Interface edits in a nanobody directed at the UPF0223 protein str0998

The target is str0998, a UPF0223 family protein from Streptococcus thermophilus. Its site is a largely helical surface bordered by loops.

Target sequence: MTKGNYSYPLDPSWSTEEITTVLHFLSQVEKAYESKVDRDQLLEAYKAFKTVVPGKASEKQLDKAFQEASGFSTYQAVRAAKAKEKGFVTLGK

Starting nanobody: QVQLQESGGGLVQAGGSLRLSCAASGYTLSGNLTGWYRQAPGKEREFVAAILSYRGTVYADSVKGRFTISRDNAKNTVYLQMNSLKPEDTAVYYCAATEDTGGTPRTYWGQGTQVTVSS

Predicted structure:
């Protein structure tokens, strides 16, 4: 098995607070694939992420970049969370 | 009580290396976002590097290729390996950990460790 680490490039225009908010959301998406994540936690992190990346086009670019780096889709994670009333999202079966 | 303790700072010549450690107590680093930030005199605190809940890593452009973040889950410690150091890397380096408690995330900060790079 390979080491499994990946690296994700940052947007240089983000403040430290914006970076932290985006990374927190990406961390929840990673949890959905590597283990499991509470659907409400993921959706709250997504809500905060949308204050930093409100544009649809910018969000798609970020999702593409993250998926290329990690293999994880932010879109699929959020969609899975929205489809549940409660409980955990697990995407890495 | 959550505590983060940085260590490994010091004085080093340009081109040299240092390894910073951030040991946590009262808090489990595995499964949570942990990062390094730094603040030079007269500047705002800036992001350096982070490790996501499991294996994702993120670096500021200014340190990419020179710094490596890692985590040792058995020791509950995050490291920052700093190579090819430059005088502009001089700063107080802070460890920060973000706990997800089912609502608004809570961020904990260490006290900082001084890194001084002389030319």
């Amino acid at each position: 098995m390979t080491k499994g680490n990946y690296s994700y490039p940052l947007d240089p225009s983000w403040s430290t607070e914006e970076i932290t908010t985006v990374l927190h959301f990406l961390s929840q998406v990673e949890k959905a694939y590597e283990s499991k994540v509470d659907r409400d936690q993921l959706l709250e992190a997504y809500k905060a992420f949308k204050t930093v990346v409100p544009g649809k086009a910018s969000e798609k670019q970020l999702d593409k970049a993250f998926q290329e780096a990690s293999g994880f889709s932010t879109y699929q994670a959020v969609r899975a969370a929205k489809a549940k009333e409660k409980g955990f999202v697990t995407l890495g079966k | 009580q959550v505590q983060l303790q940085e260590s490994g700072g010091g004085l080093v010549q340009a081109g040299g290396s240092l390894r910073l450690s951030c040991a946590a107590s009262g808090y489990t680093l595995s499964g949570n976002l942990t990062g390094w930030y730094r603040q030079a005199p007269g500047k705002e605190r800036e992001f350096v590097a982070a490790i996501l809940s499991y294996r994702g890593t993120v670096y500021a452009d200014s340190v990419k290729g020179r710094f490596t973040i890692s985590r040792d889950n058995a020791k509950n410690t995050v490291y920052l390996q700093m190579n090819s150091l430059k005088p502009e890397d001089t700063a107080v380096y802070y460890c920060a950990a973000t706990e997800d408690t089912g609502g608004t995330p809570r961020t904990y900060w260490g006290q900082g460790t001084q890194v001084t790079v002389s030319s």

All structures and outcomes here are computational predictions, not measurements. Numbering is sequential along each chain and follows no antibody scheme. The site combines hydrophobic target residues (Y8, L10, I19, L23, L26, F66, F72) with polar and charged ones (H24, S27, E30, K31, E34, Q41). Each variant is compared with its parent sequence, the best design up to that point.

The first variant is S53A+G103R+T104G+P105S. In CDR2, S53 hydrogen-bonds to target S27; in CDR3, G103 and T104 graze target E44, and P105 rests against target H24. What these edits produce is tighter predicted binding, and all four are carried forward. A53 retains its backbone bonds, G104 bonds to target Q41, and binder D100 gains a salt bridge with target K31. CDR3 may settle more favorably, although no single edit can be credited.

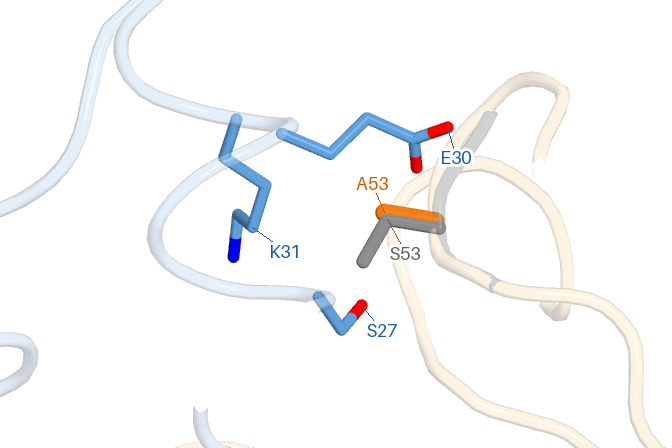
S53A beside target S27, E30 and K31, with the old side chain gray, the new one orange and target residues blue. Throughout, dashed lines are the polar contacts of just the one model drawn; the discussion ignores those that don't recur across predictions.

T101I+G102R alters two residues at target Q41, which T101 bonds through its backbone and G102 skims. The pair is binding-neutral in the model and is not kept. R102 forms a salt bridge with target D40, perhaps too exposed to water to add much.

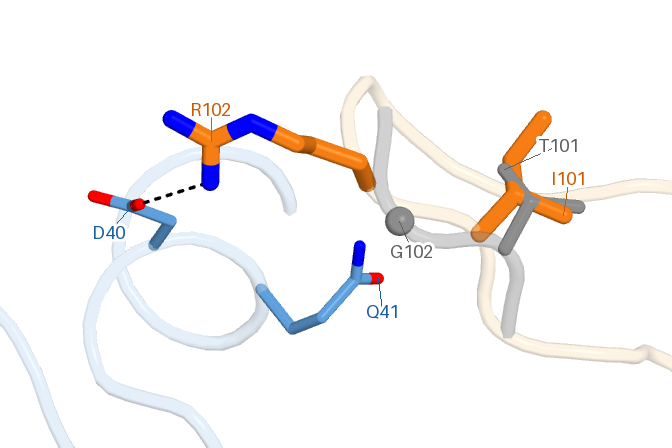
G102R and T101I with target D40 and Q41.

In Y54F+R55T+T101I+R103G, the original Y54 lies against target E30, K31, E34 and S35, R55 bonds to target G4 and E34, and the other two sit by target Q41. The combination probably impairs binding, as modelled, and is dropped. F54 preserves the ring contacts, but T55 loses the salt bridge and binder T57 loses a backbone bond to target Y6. Either loss could contribute.

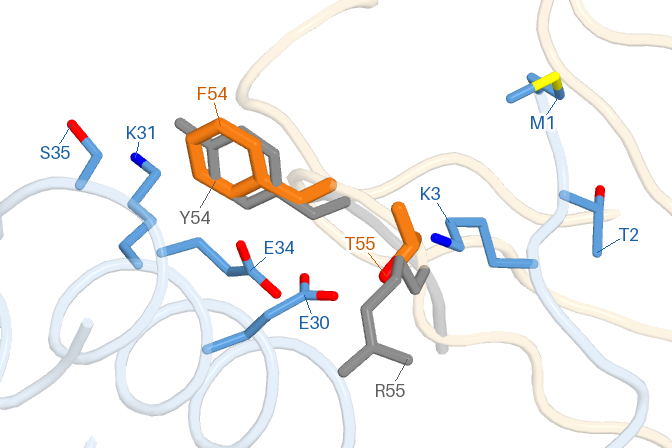
R55T and Y54F with target K3, E30, K31, E34 and S35.

G31Y+Y54R replaces a CDR1 glycine that brushes target K31 and the ring spanning target E30, K31, E34 and S35. It would seem to leave predicted affinity lower, so the parent sequence stands. R54 pairs with target E34 but gives up K31 and S35, suggesting that charge may substitute poorly for a ring, though Y31 could share responsibility.

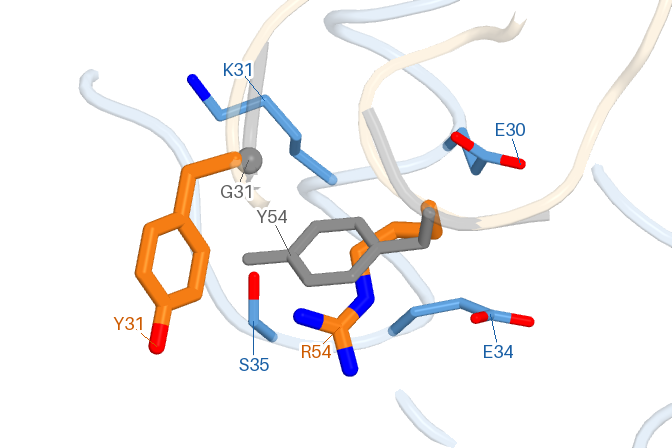
Y54R and G31Y with target E30, K31, E34 and S35.

T98V changes a CDR3 threonine resting on target H24. This form is predicted to perform on a par with the parent sequence and is set aside. The similarly shaped valine makes the same contact, so the hydroxyl appears dispensable.

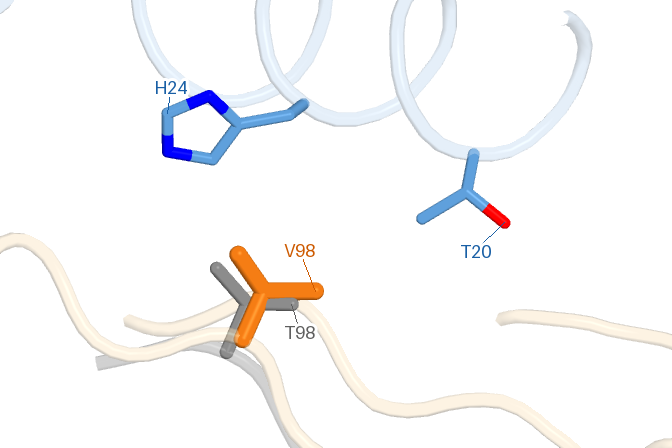
T98V with target T20 and H24.

G56I+T101I edits residues that bond through their backbones to target E30 and Q41, respectively. The result is tighter computed binding, and both edits enter the parent sequence. I56 keeps its bond and nestles against target E30, S70 and F72, whereas I101 has no lasting contact. Covering a partly hydrophobic patch beyond glycine's reach is a plausible explanation, but the gain is shown only for the pair.

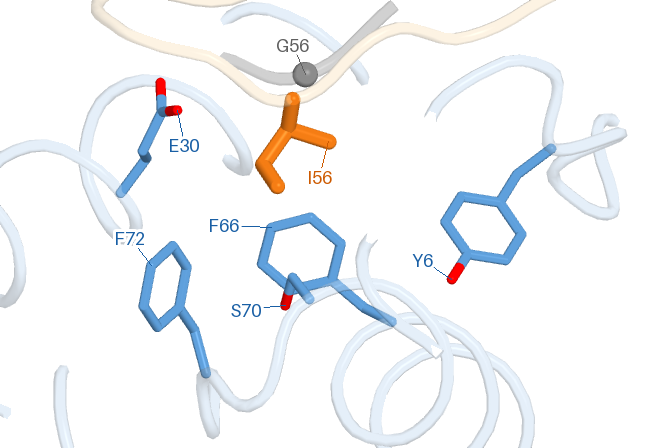
G56I with target Y6, E30, F66, S70 and F72.

A53S+R55T+T98V+S105A involves A53, beside target S27 and K31; R55, paired with target E34; and two residues on target H24. Applied to the parent sequence, it disfavors modelled binding and is not retained. V98 and A105 keep their contacts, but the salt bridge disappears and binder I56 shifts from target S70 toward F66. CDR2 may be seated less well.

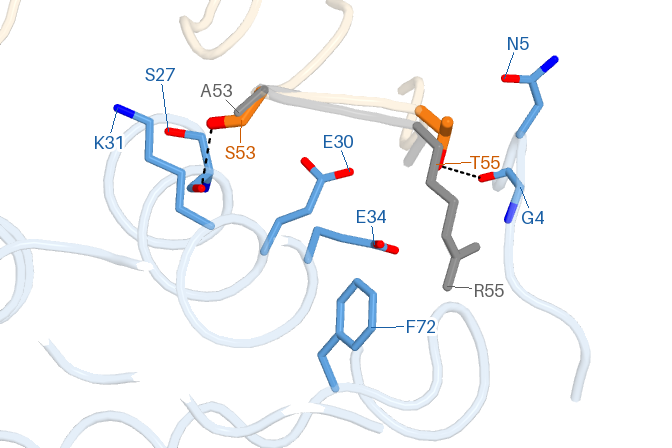
R55T and A53S with target G4, S27, E30, K31 and E34.

In G31W+R55Y+T57N+G102L, G31 initially bonds to target K31 and R55 to target E34, while T57 skims the target's N-terminal segment and G102 its Q41. The set probably weakens binding, by prediction, and is discarded. Y55 and N57 add contacts with target K3, G4 and N5, which may not offset the lost salt bridge and reduced packing at target H24, S35 and F66.

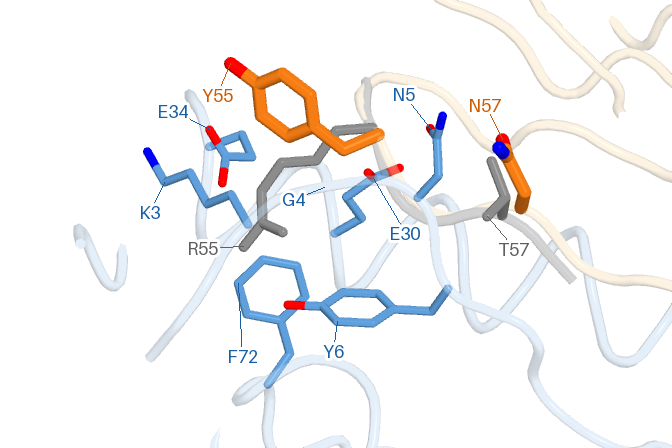
R55Y and T57N with target K3, G4, N5, Y6, E30 and E34.

Y54F+R55T removes the hydroxyl from the ring beside target S35 and the charge paired with target E34. Predicted affinity would seem to stay where it was, and the parent sequence is unchanged. Both backbone bonds to target E30 survive, and binder Y59 gains contacts with target N5, Y6 and S7. The salt bridge appears unnecessary in this background.

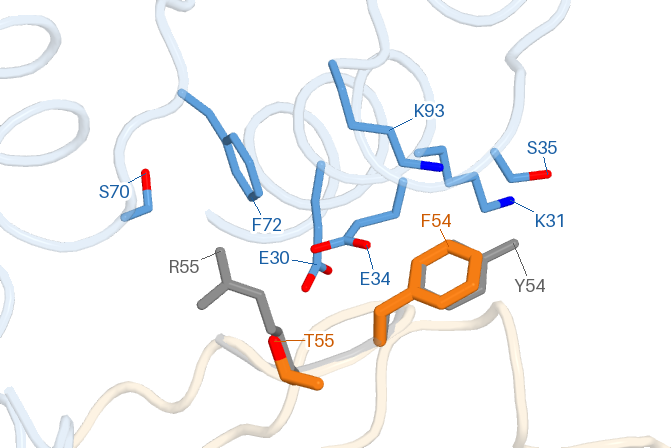
Y54F and R55T with target E30, K31, E34, S35 and K93.

V58I enlarges a CDR2 side chain touching target Y8, L10 and L23. This form performs slightly better in the model and becomes the parent sequence. I58 contacts target Y8 and L23 but no longer L10. With no new partner to explain the gain, a closer hydrophobic fit is only an inference.

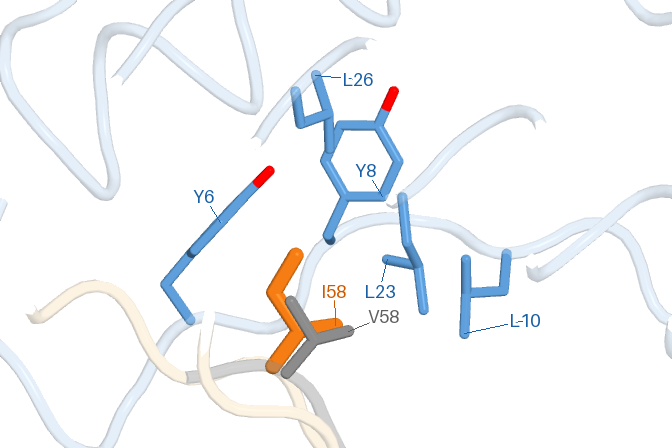
V58I with target Y6, Y8, L10, L23 and L26.

Y54H exchanges the ring lying across target E30, K31, E34 and S35 for a smaller one. What it produces is unaltered predicted binding, and it is not adopted. H54 keeps most of the packing and hydrogen-bonds to target S35, so another flat ring seems to serve equally well.

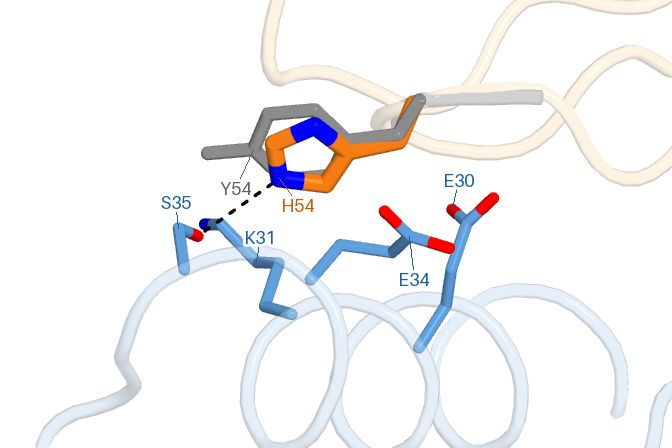
Y54H with target E30, K31, E34 and S35.

Y59L+G102T changes residues in faint contact with target S7 and Q41, respectively. Applied to the parent sequence, it is computed to be binding-neutral and is left out. L59 gains backbone bonds to target Y6 and S7, but that terminal segment may be too mobile to reward them.

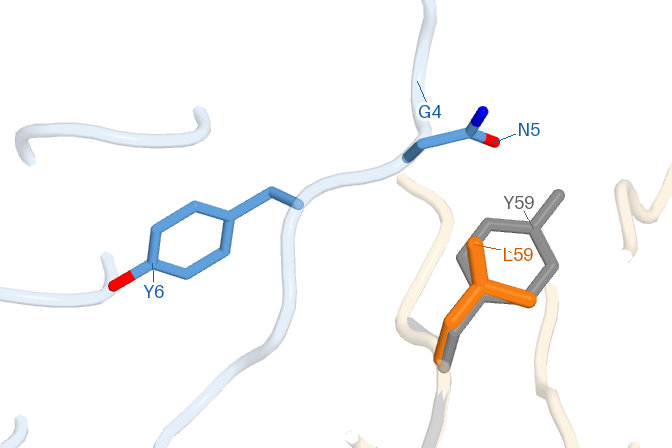
Y59L with target G4, N5 and Y6.

A53S+Y54F+I58V+G102Y alters two residues against target K31, the isoleucine on target Y8 and L23, and a glycine near target Q41. It probably impairs binding in the model and is not carried forward. S53 adds a hydrogen bond to target S27, F54 packs as before, and Y102 finds no stable partner. The new bond may not repay stripping water from serine, and valine offers less bulk, but these effects are not separated.

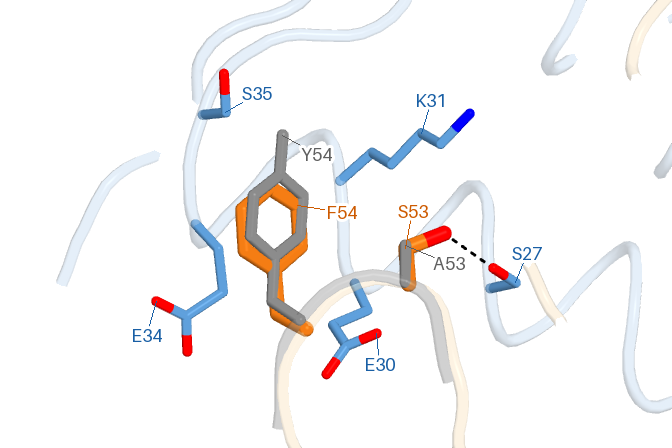
Y54F and A53S with target S27, E30, K31, E34 and S35.

R55T+R103G removes two arginines, one paired with target E34 and one grazing target E44. It would seem to leave computed affinity unchanged, and the parent sequence stays. T55 retains the backbone bond to target E30, which may be all this position needs here.

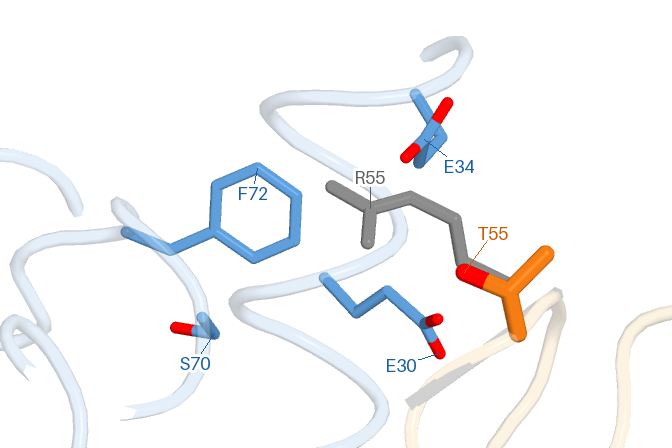
R55T with target E30, E34, S70 and F72.

In L29F+A53S+I58V+S105P, the original L29 has no persistent contact, while A53 meets target S27 and K31, I58 target Y8 and L23, and S105 target H24. This form is predicted to perform worse than the parent sequence and is dropped. The new residues keep much the same partners, but binder Y54 loses target S35 and binder T98 loses target H24. Small loop shifts are possible, though the contacts identify no clear cause.

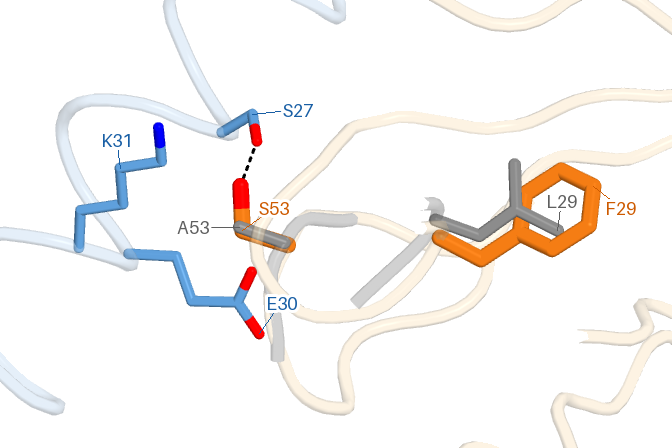
A53S and L29F with target S27, E30 and K31.

Y54F+R103L edits the ring beside target K31 and E34 and an arginine that scarcely reaches target E44. The outcome is unaltered modelled binding, so neither edit is kept. L103 lies against target D40, Q41 and E44, a polar patch that presumably offers leucine little.

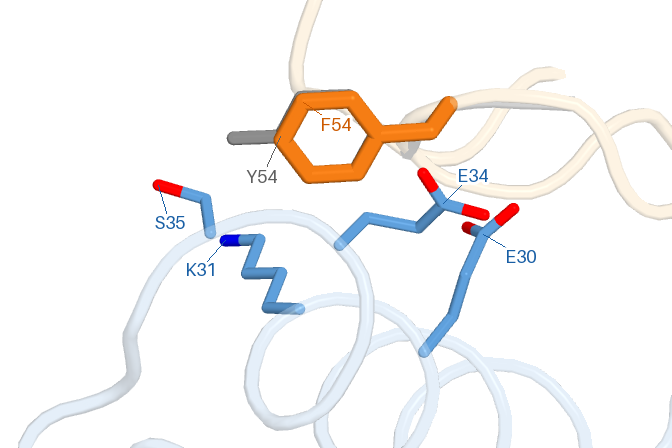
Y54F with target E30, K31, E34 and S35.

Y54F+I58V combines the same ring edit with shortening of the side chain on target Y8 and L23. It is predicted to disfavor binding, with some doubt, and is not adopted. Both residues keep their partners, while binder R45 loses a bond to target T16 and binder W109 its packing there. A looser fit of valine would agree with the earlier V58I result.

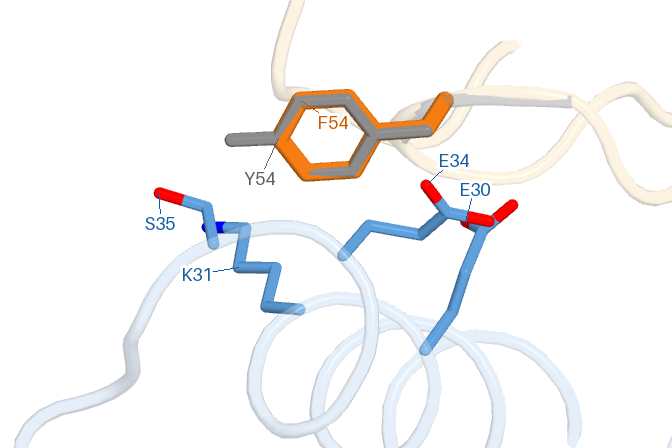
Y54F beside target E30, K31, E34 and S35.

The best design overall carries S53A+G56I+V58I+T101I+G103R+T104G+P105S. It is predicted to bind far better than the starting nanobody, with a confidently modelled interface.

Final sequence: QVQLQESGGGLVQAGGSLRLSCAASGYTLSGNLTGWYRQAPGKEREFVAAILAYRITIYADSVKGRFTISRDNAKNTVYLQMNSLKPEDTAVYYCAATEDIGRGSRTYWGQGTQVTVSS

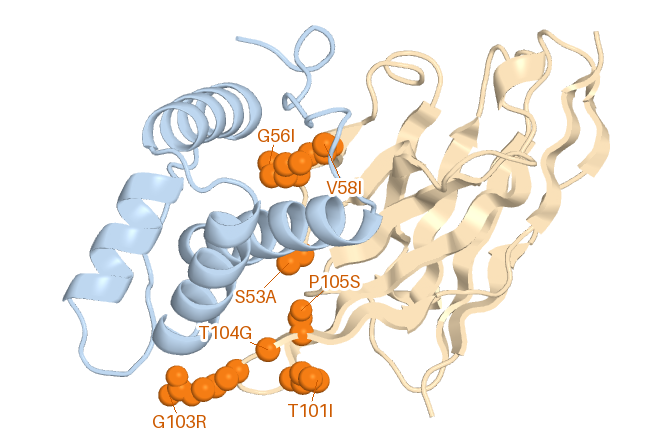
The final complex, with the target pale blue, the binder pale orange and side chains that differ from the start as orange spheres.

The predictions favor an interface centered on CDR2, where the backbone of binder residues 53 to 56 bonds to target E30. Around this anchor they favor alanine at 53, a flat ring at 54, and isoleucines at 56 and 58, facing target F72 and L23, respectively. Among the retained edits, only V58I is tested alone. Binder L33, F47 and L52 cover further hydrophobic surface, Y37 bonds to target T20, and the acidic D100 engages target H24 and K31, with the small S105 also on H24.

Binder positions 55, 59, 102 and 103 tolerate some substitution, although replacing R55 features in several weaker combinations. Extra contacts with the target's N-terminal segment or its D40 to E44 patch bring no evident predicted benefit. The predictions argue against valine at 58 and, on the evidence of combined edits only, against serine at 53 and arginine at 54.